Interviewer: What is the target, and where is the site?

Designer: It is PstB 1, the ATP-binding protein of a bacterial phosphate importer. The binder, a nanobody, is modelled against a patch of helices and adjoining loops. All structures and binding changes here are computed predictions rather than observations.

Interviewer: The target sequence is: MAKRLDLTDVNIYYGSFHAVADVSLAILPRSVTAFIGPSGCGKTTVLRTLNRMHEVIPGARVEGAVLLDDQDIYAPGIDPVGVRRAIGMVFQRPNPFPAMSIRNNVVAGLKLQGVRNRKVLDDTAESSLRGANLWDEVKDRLDKPGGGLSGGQQQRLCIARAIAVQPDVLLMDEPCSSLDPISTMAIEDLISELKQQYTIVIVTHNMQQAARVSDQTAFFNLEAVGKPGRLVEIASTEKIFSNPNQKATEDYISGRFG

The starting nanobody is: QVQLVESGGGMVQPGGSLRLSCAASGFELEYYWMSWVRRAPGKGPEWVSVISMLLGKTSYADSVEGRFTISRDNAKNTLYLQMNSLKPEDTALYYCARSYFLFRLSAIAYWGQGTQVTVSS

Predicted structure:
């Protein structure tokens, strides 16, 4: 369960483009770490490197080390499918399988792993939907399509699907950016519960969200268009939002660009 | 019908060891999140340890990490808690539980009756 991530001298390229330079940081287990920064700063690129999702882009490569506890997820012979199972992703736009039932959305990952026992699948669906605070809203319609749910319900369905395969880490890419305030509060409360079982990394442009949900905050910045993004600082969220060490961080939080 | 029966409690001196057992019936414990929870005198319930369904991933409360080990025997449908280096503050009624979600006591669906562990000189 909840594992540590350690990045050492991570550099990320898309072909000849150096997207992110020299990132070193530790992501602590049973915590929420927020990545913040301006558009184009590389925060989403770094997030996707943590489960090798960036590899869907042709020409993408990573230098440096990314360890899940003590295992380099980029070591020769490592299966990327296994990495993405251990390190789950929740995307900005809810992406349920829209024609697939709510039940089958949740257990899709288990079925792909070869789990066929109907009782196990049904109990996992209930457990995961309860873990995503969605069960009571959908228990009477589990065989209905997932696409019929509201945006907030669809995002919680995607969280239920992610936790059903028992990852060690959950990555969340702006999970509330398309949600109303009530749904946003529900997801933030859920994140606070899930961190007791998972290591959570969230990318958000909403500094108030980062302040509410995270234990540590990493500020990424970009000196100029065309230059690589860099980690400016990481510290406790309280430190980052009250008295950061770097002027660039202070300027970003105060709404000033220096 | 789901039943959980704990056993193996008793009196032990500080630094001693005990192994608790939980016999499960009405379900196959391999397919569920299983927890140990304890209630010390005058205190509310405290989560101790969990083992995950199928994969058997384990986690522990900070107060017991390194001293307690949760395990299961799927053939006997039995959950275990090996308790080493016991301290007086480990004195509690220990429950076996089937839960929906790690670390959240409100997610516990079924409880046993408990087995008493007393650590004193």
């Amino acid at each position: 369960m909840a594992k540590r991530l350690d990045l050492t001298d991570v550099n990320i390229y898309y072909g000849s483009f150096h997207a992110v330079a020299d990132v070193s940081l530790a992501i602590l287990p049973r915590s929420v770490t927020a990545f913040i920064g301006p558009s184009g700063c590389g925060k989403t690129t770094v997030l996707r490197t943590l489960n090798r999702m960036h590899e869907v882009i042709p020409g993408a490569r990573v230098e440096g080390a990314v360890l899940l506890d003590d295992q380099d997820i980029y070591a020769p012979g490592i299966d990327p499918v296994g990495v993405r199972r251990a390190i789950g992703m929740v995307f900005q736009r809810p992406n349920p399988f829209p024609a697939m039932s709510i039940r089958n959305n949740v257990v899709a990952g288990l079925k792909l792993q070869g789990v066929r026992n109907r009782k196990v699948l049904d109990d996992t669906a209930e457990s995961s939907l309860r873990g995503a605070n969605l069960w009571d809203e959908v228990k009477d319609r589990l065989d209905k399509p997932g696409g019929g749910l509201s945006g907030g319900q669809q995002q919680r369905l995607c969280i239920a699907r992610a936790i059903a395969v028992q990852p060690d880490v959950l990555l969340m890419d702006e999970p509330c950016s398309s949600l109303d305030p009530i749904s946003t509060m529900a997801i933030e409360d859920l994140i606070s519960e899930l961190k007791q079982q998972y290591t959570i990394v969230i990318v958000t442009h909403n500094m108030q969200q980062a302040a509410r949900v995270s234990d540590q905050t990493a500020f990424f910045n970009l000196e100029a268009v065309g230059k690589p993004g860099r980690l400016v600082e990481i510290a406790s969220t309280e430190k980052i939002f009250s008295n950061p060490n770097q002027k660039a961080t202070e300027d970003y939080i105060s709404g000033r660009f220096g | 019908q789901v039943q959980l029966v704990e056993s193996g409690g008793g009196m032990v001196q500080p630094g001693g060891s005990l192994r608790l057992s939980c016999a499960a019936s009405g379900f196959e414990l391999e397919y569920y999140w299983m927890s140990w929870v304890r209630r010390a005198p005058g205190k509310g319930p405290e989560w101790v340890s969990v083992i995950s369904m199928l994969l058997g991933k384990t986690s522990y409360a900070d107060s017991v990490e390194g001293r307690f080990t949760i395990s299961r025997d799927n053939a006997k449908n039995t959950l275990y808690l090996q308790m080493n280096s016991l301290k007086p503050e480990d004195t509690a009624l220990y429950y076996c539980a089937r839960s929906y979600f790690l670390f959240r006591l409100s997610a516990i669906a079924y409880w046993g009756q408990g087995t008493q562990v007393t650590v004193s000189s």

Numbering is sequential along each chain, without an antibody scheme. What does F103G/A107L in CDR3 do?

Designer: It is predicted to boost binding greatly, and becomes the current lead. Phe103 lay against target Gln197, which glycine only grazes, while Leu107 just reaches target Arg130, where alanine had no lasting contact. Elsewhere, binder Trp47 meets target Gln197, binder Leu102 meets target Tyr198, and binder Glu65 forms a salt bridge with target Arg30. Removing the ring may let the nanobody settle closer, though this trial cannot separate the substitutions.

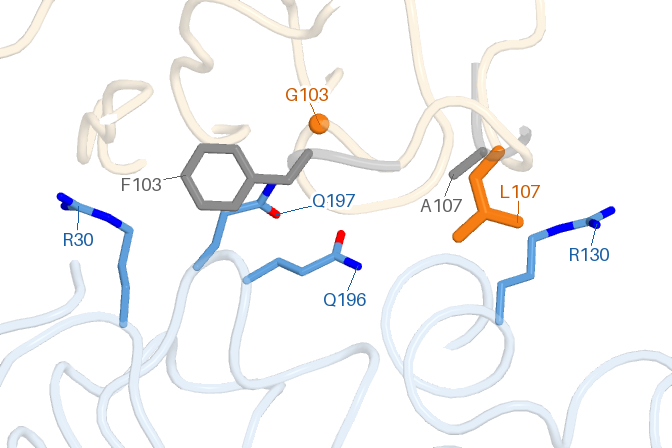
F103G/A107L near target Arg30, Arg130, Gln196 and Gln197, with old side chains gray, new ones orange and target residues blue. In every panel, a dashed line is a polar contact in that particular model; only those that persist from model to model count as bonds in the text.

Interviewer: What about Y100T/R104Y/L107W, in the same loop?

Designer: That is a far poorer predicted binder. Binder Tyr100 rested against target Glu126 and Arg130, Leu107 brushed that arginine, and Arg104 bonded to the target's Glu193 and Gly131 backbone. The variant cannot be placed reliably, so its contacts are unknown. Losing the charge pair with Glu193 is one plausible cost.

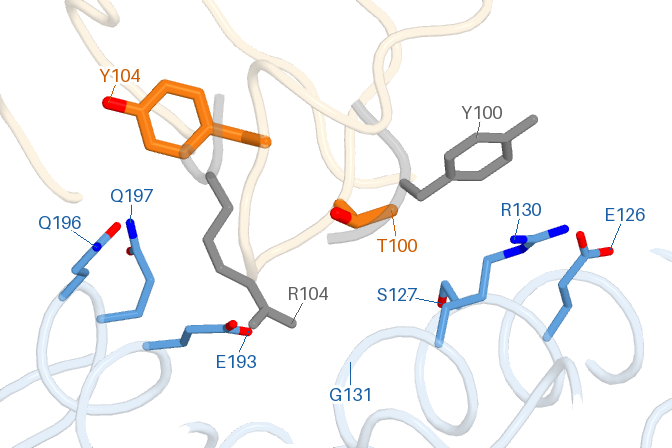
R104Y and Y100T with target Glu126, Arg130, Gly131 and Glu193.

Interviewer: How does E28T/M53N/S99A fare, with a substitution in each CDR?

Designer: It is expected to reduce affinity. Binder positions 28 and 99 make no consistent contact before or after. In CDR2, Met53 lay along target Asp123 and Thr124. Asparagine keeps the backbone hydrogen bond to target Gln166 and adds another, but leaves that helix. The lost packing may outweigh the new bond.

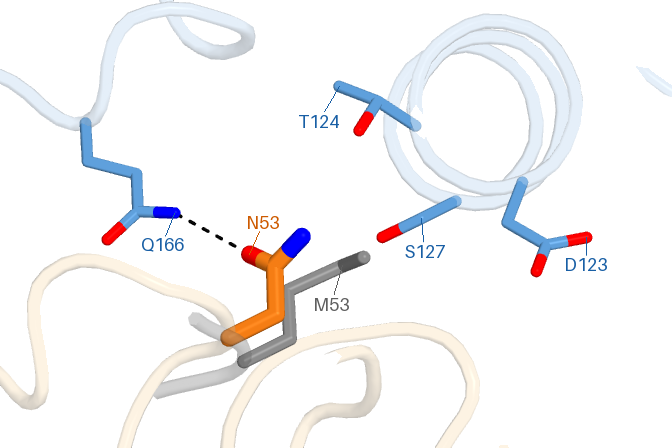
M53N with target Asp123, Thr124, Ser127 and Gln166.

Interviewer: And G103Q alone?

Designer: It is predicted to diminish binding. Glycine skimmed target Gln197, whereas glutamine presses against target Gln196 and the nanobody shifts. Binder Tyr32 gains contacts with target Val120 and Asp123, but binder Trp33, Trp47 and Met53 lose theirs with target Ser127, Gln197 and Thr124, respectively. A side chain here seems to disturb the wider fit.

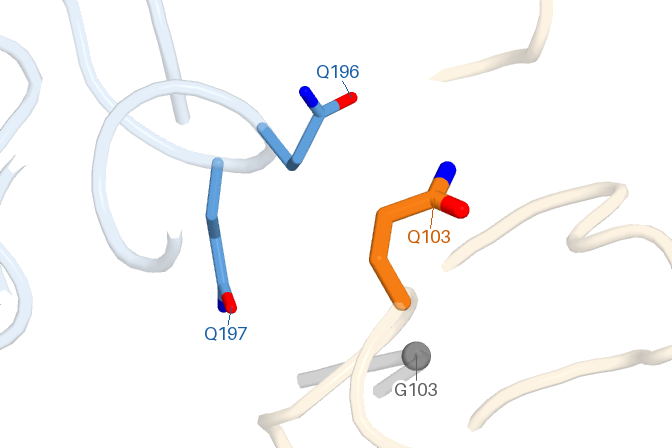
G103Q beside target Gln196 and Gln197.

Interviewer: What comes of M53H/G103F?

Designer: A much poorer predicted binder, with no dependable placement. Rigid rings replace both the flexible methionine along target Asp123 and Thr124 and the glycine beside target Gln197. Either could be hard to accommodate.

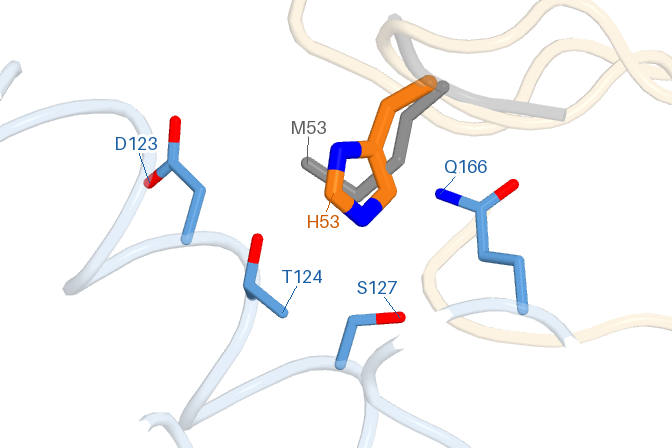
M53H near target Asp123, Thr124, Ser127 and Gln166.

Interviewer: What does S99A/F101L/L102G do in CDR3?

Designer: It is expected to enhance affinity, and all three substitutions enter the current lead. Binder position 99 still has no stable contact. Phe101 nestled among target Gly131, Ile163, Leu194 and Tyr198, a patch leucine only skims. Leu102 met target Met1, Gln197 and Tyr198, while glycine just brushes Gln197. These thinner contacts do not explain the gain, and no single substitution can take the credit.

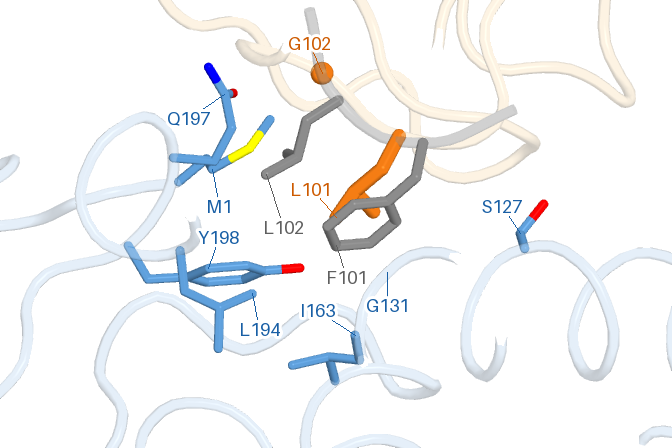
F101L and L102G with target Met1, Gly131, Ile163, Leu194, Gln197 and Tyr198.

Interviewer: And L55Y, in CDR2?

Designer: That makes a poorer predicted binder. Leucine sat against target Gln166. Tyrosine keeps that contact, reaches target Leu110 and hydrogen bonds to target Gln113, but the backbone of binder Tyr100 loses its bond to target Ser127. The extra reach may come at the expense of CDR3's seating.

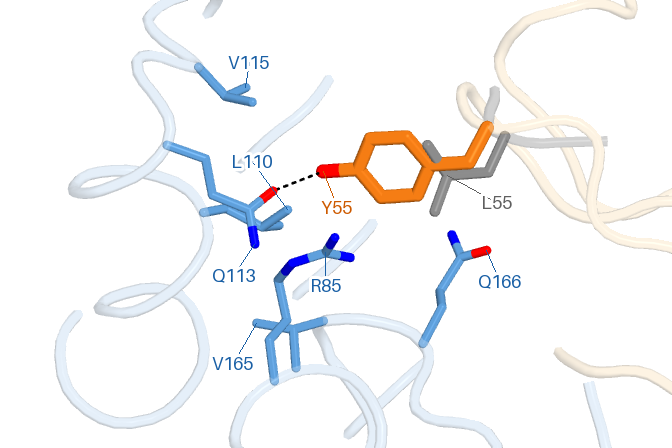
L55Y with target Leu110, Gln113 and Gln166.

Interviewer: What happens with G103F by itself?

Designer: It is predicted to diminish binding sharply. Glycine lightly touched target Gln196 and Gln197. The ring leans on both and on target Met1, which loses its contact with binder Ser59. Since glutamine also fared worse, I infer that this position needs glycine's small size or backbone freedom more than added contact.

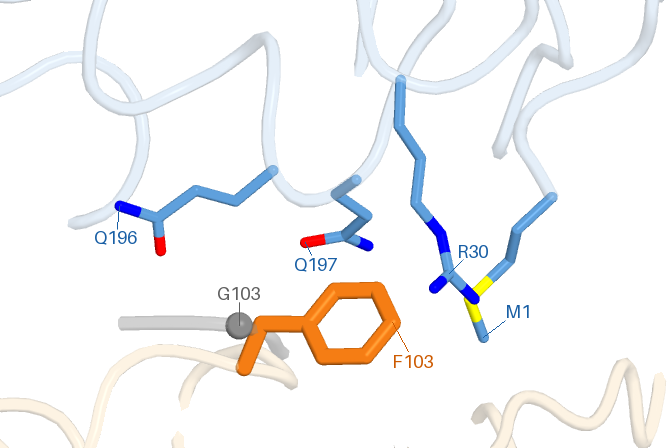
G103F with target Met1, Arg30, Gln196 and Gln197.

Interviewer: How about M53Q/L55E?

Designer: The pair is expected to reduce affinity greatly. Binder Gln53 keeps the backbone bond to target Gln166 but trades methionine's packing against target Asp123 for a hydrogen bond to target Thr124. Binder Tyr32 gains a bond to Asp123. Where Leu55 rested on Gln166, glutamate only grazes it and target Arg85 and Val165. Polar groups are costly to pull from water, and these contacts may not repay that cost.

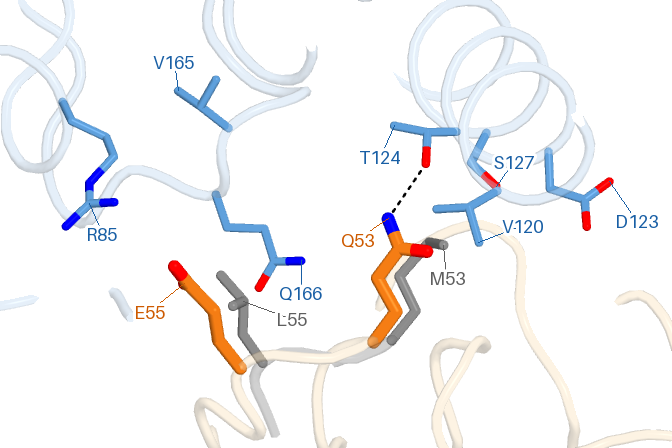
M53Q/L55E with target Arg85, Asp123, Thr124, Val165 and Gln166.

Interviewer: What is the result of W33V/L55Q/G103Q?

Designer: It is a poorer predicted binder. In CDR1, Trp33 covered target Met1 and Gln166, while valine scarcely reaches the latter. Binder Gln55 gives up leucine's contact with Gln166, and binder Ser52 loses its bond there. Binder Leu54 leaves target Val120, and Tyr32 switches its bond from target Lys119 to Asp123. Binder Gln103 does lie against target Gln196 and Gln197, bonding to the former's backbone, but that apparently cannot compensate.

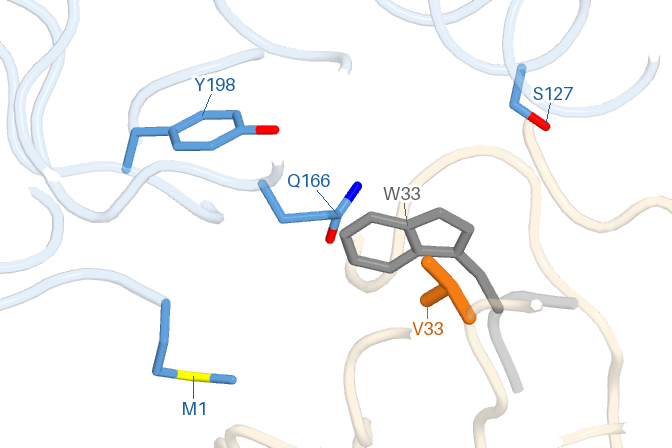
W33V with target Met1, Ser127, Gln166 and Tyr198.

Interviewer: And L101F?

Designer: It is predicted to boost binding strongly, giving the new current lead. Leucine hardly reached target Gly131, Leu194 and Tyr198. Phenylalanine fits against all three, plus target Ser127 and Ile163, probably filling this largely hydrophobic patch better. Binder Trp47, Val50 and the Gly103 backbone gain contacts along target Gln196 and Gln197, although binder Trp33 and Tyr100 lose some packing. This suggests that the earlier gain came from S99A, L102G or both, despite F101L.

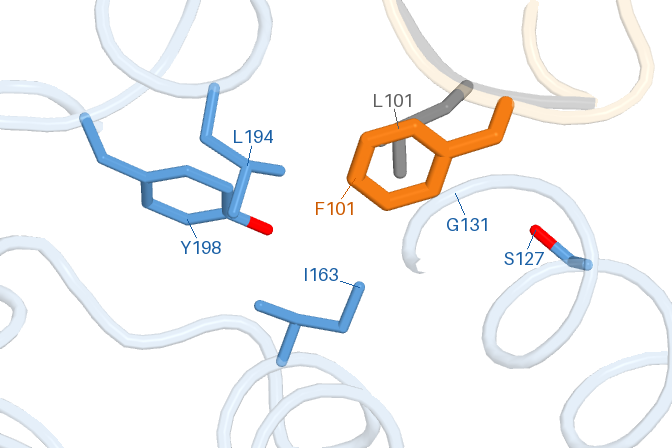
L101F among target Ser127, Gly131, Ile163, Leu194 and Tyr198.

Interviewer: What does L55Y/Y100H/L107S give?

Designer: A far poorer predicted binder. Tyr55 retains the contact with target Gln166, and His100 those with target Ser127 and Arg130. Serine, however, loses Leu107's hold on Arg130, whose long side chain offers nonpolar surface. Binder Trp47, Val50 and Phe101 also lose contacts, so the cost may be spread across the interface.

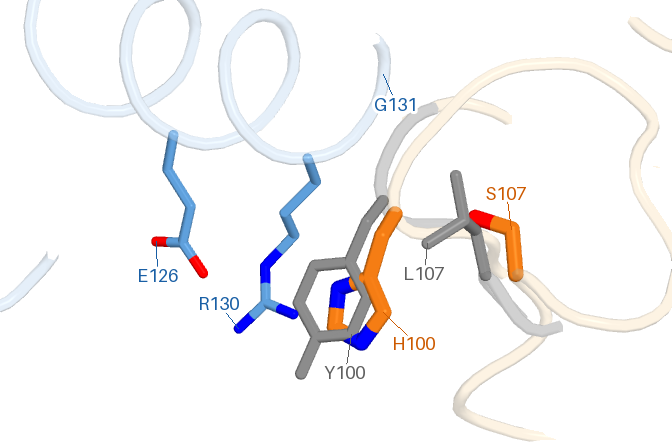
Y100H and L107S with target Glu126, Arg130 and Gly131.

Interviewer: How does L54I/R104D do?

Designer: It is expected to reduce affinity severely. Binder position 54 touches target Val120 either way. Arg104 formed a salt bridge with target Glu193 and hydrogen bonds to the target's Asn133 and Gly131 backbone. Aspartate loses these and puts a negative charge near Glu193, while binder Trp47, Val50 and Phe101 again lose contacts. Charge reversal is the likelier cause, though it is not isolated.

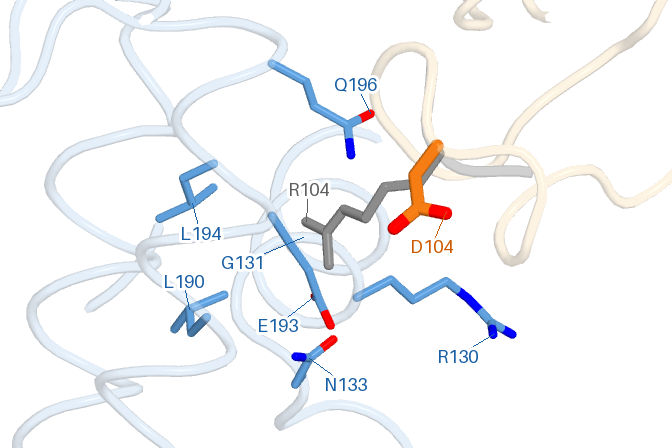
R104D with target Gly131, Asn133 and Glu193.

Interviewer: And Y100G/L107S?

Designer: That is predicted to diminish binding greatly, and no trustworthy arrangement emerges. Binder Tyr100 and Leu107 both lay against target Arg130. Shrinking them presumably removes that support, and glycine may also loosen the loop.

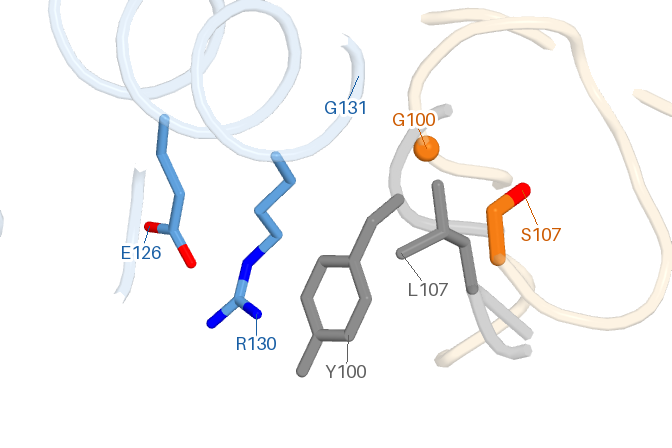
Y100G/L107S near target Glu126, Arg130 and Gly131.

Interviewer: Which design is best overall?

Designer: The one from the L101F trial, which differs from the start by S99A/L102G/F103G/A107L. It is a far better predicted binder than the starting nanobody, with a confidently modelled interface.

Its sequence is: QVQLVESGGGMVQPGGSLRLSCAASGFELEYYWMSWVRRAPGKGPEWVSVISMLLGKTSYADSVEGRFTISRDNAKNTLYLQMNSLKPEDTALYYCARAYFGGRLSLIAYWGQGTQVTVSS

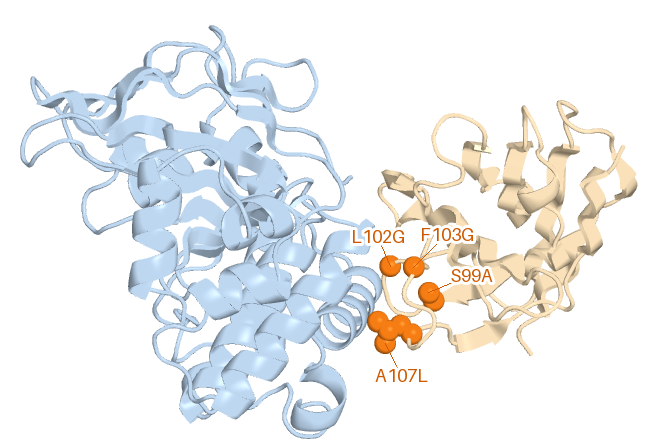
The whole final complex, with the target pale blue, the binder pale orange and side chains that differ from the start as orange spheres.

Interviewer: What does this target want from a binder?

Designer: The predictions most clearly favor phenylalanine at binder position 101, against target Ile163, Leu194 and Tyr198, and glycine at 103, whose backbone bonds to target Gln196 and Gln197. Less directly, combined substitutions support binder Arg104 opposite target Glu193, and binder Tyr100 and Leu107 against target Arg130.

Outside CDR3, they favor keeping the binder's hydrophobic side chains: Trp33 by target Met1, Met53 along target Asp123 and Thr124, and Leu55 on target Gln166. Salt bridges from binder Lys57 to target Asp168, and from binder Asp62 and Glu65 to target Arg30, are modelled but untested by substitution.

The predictions argue against bulk at binder position 103, negative charge at 104, shrinking 100 and 107 together, and more polar replacements at 53 and 55, even when these add a hydrogen bond.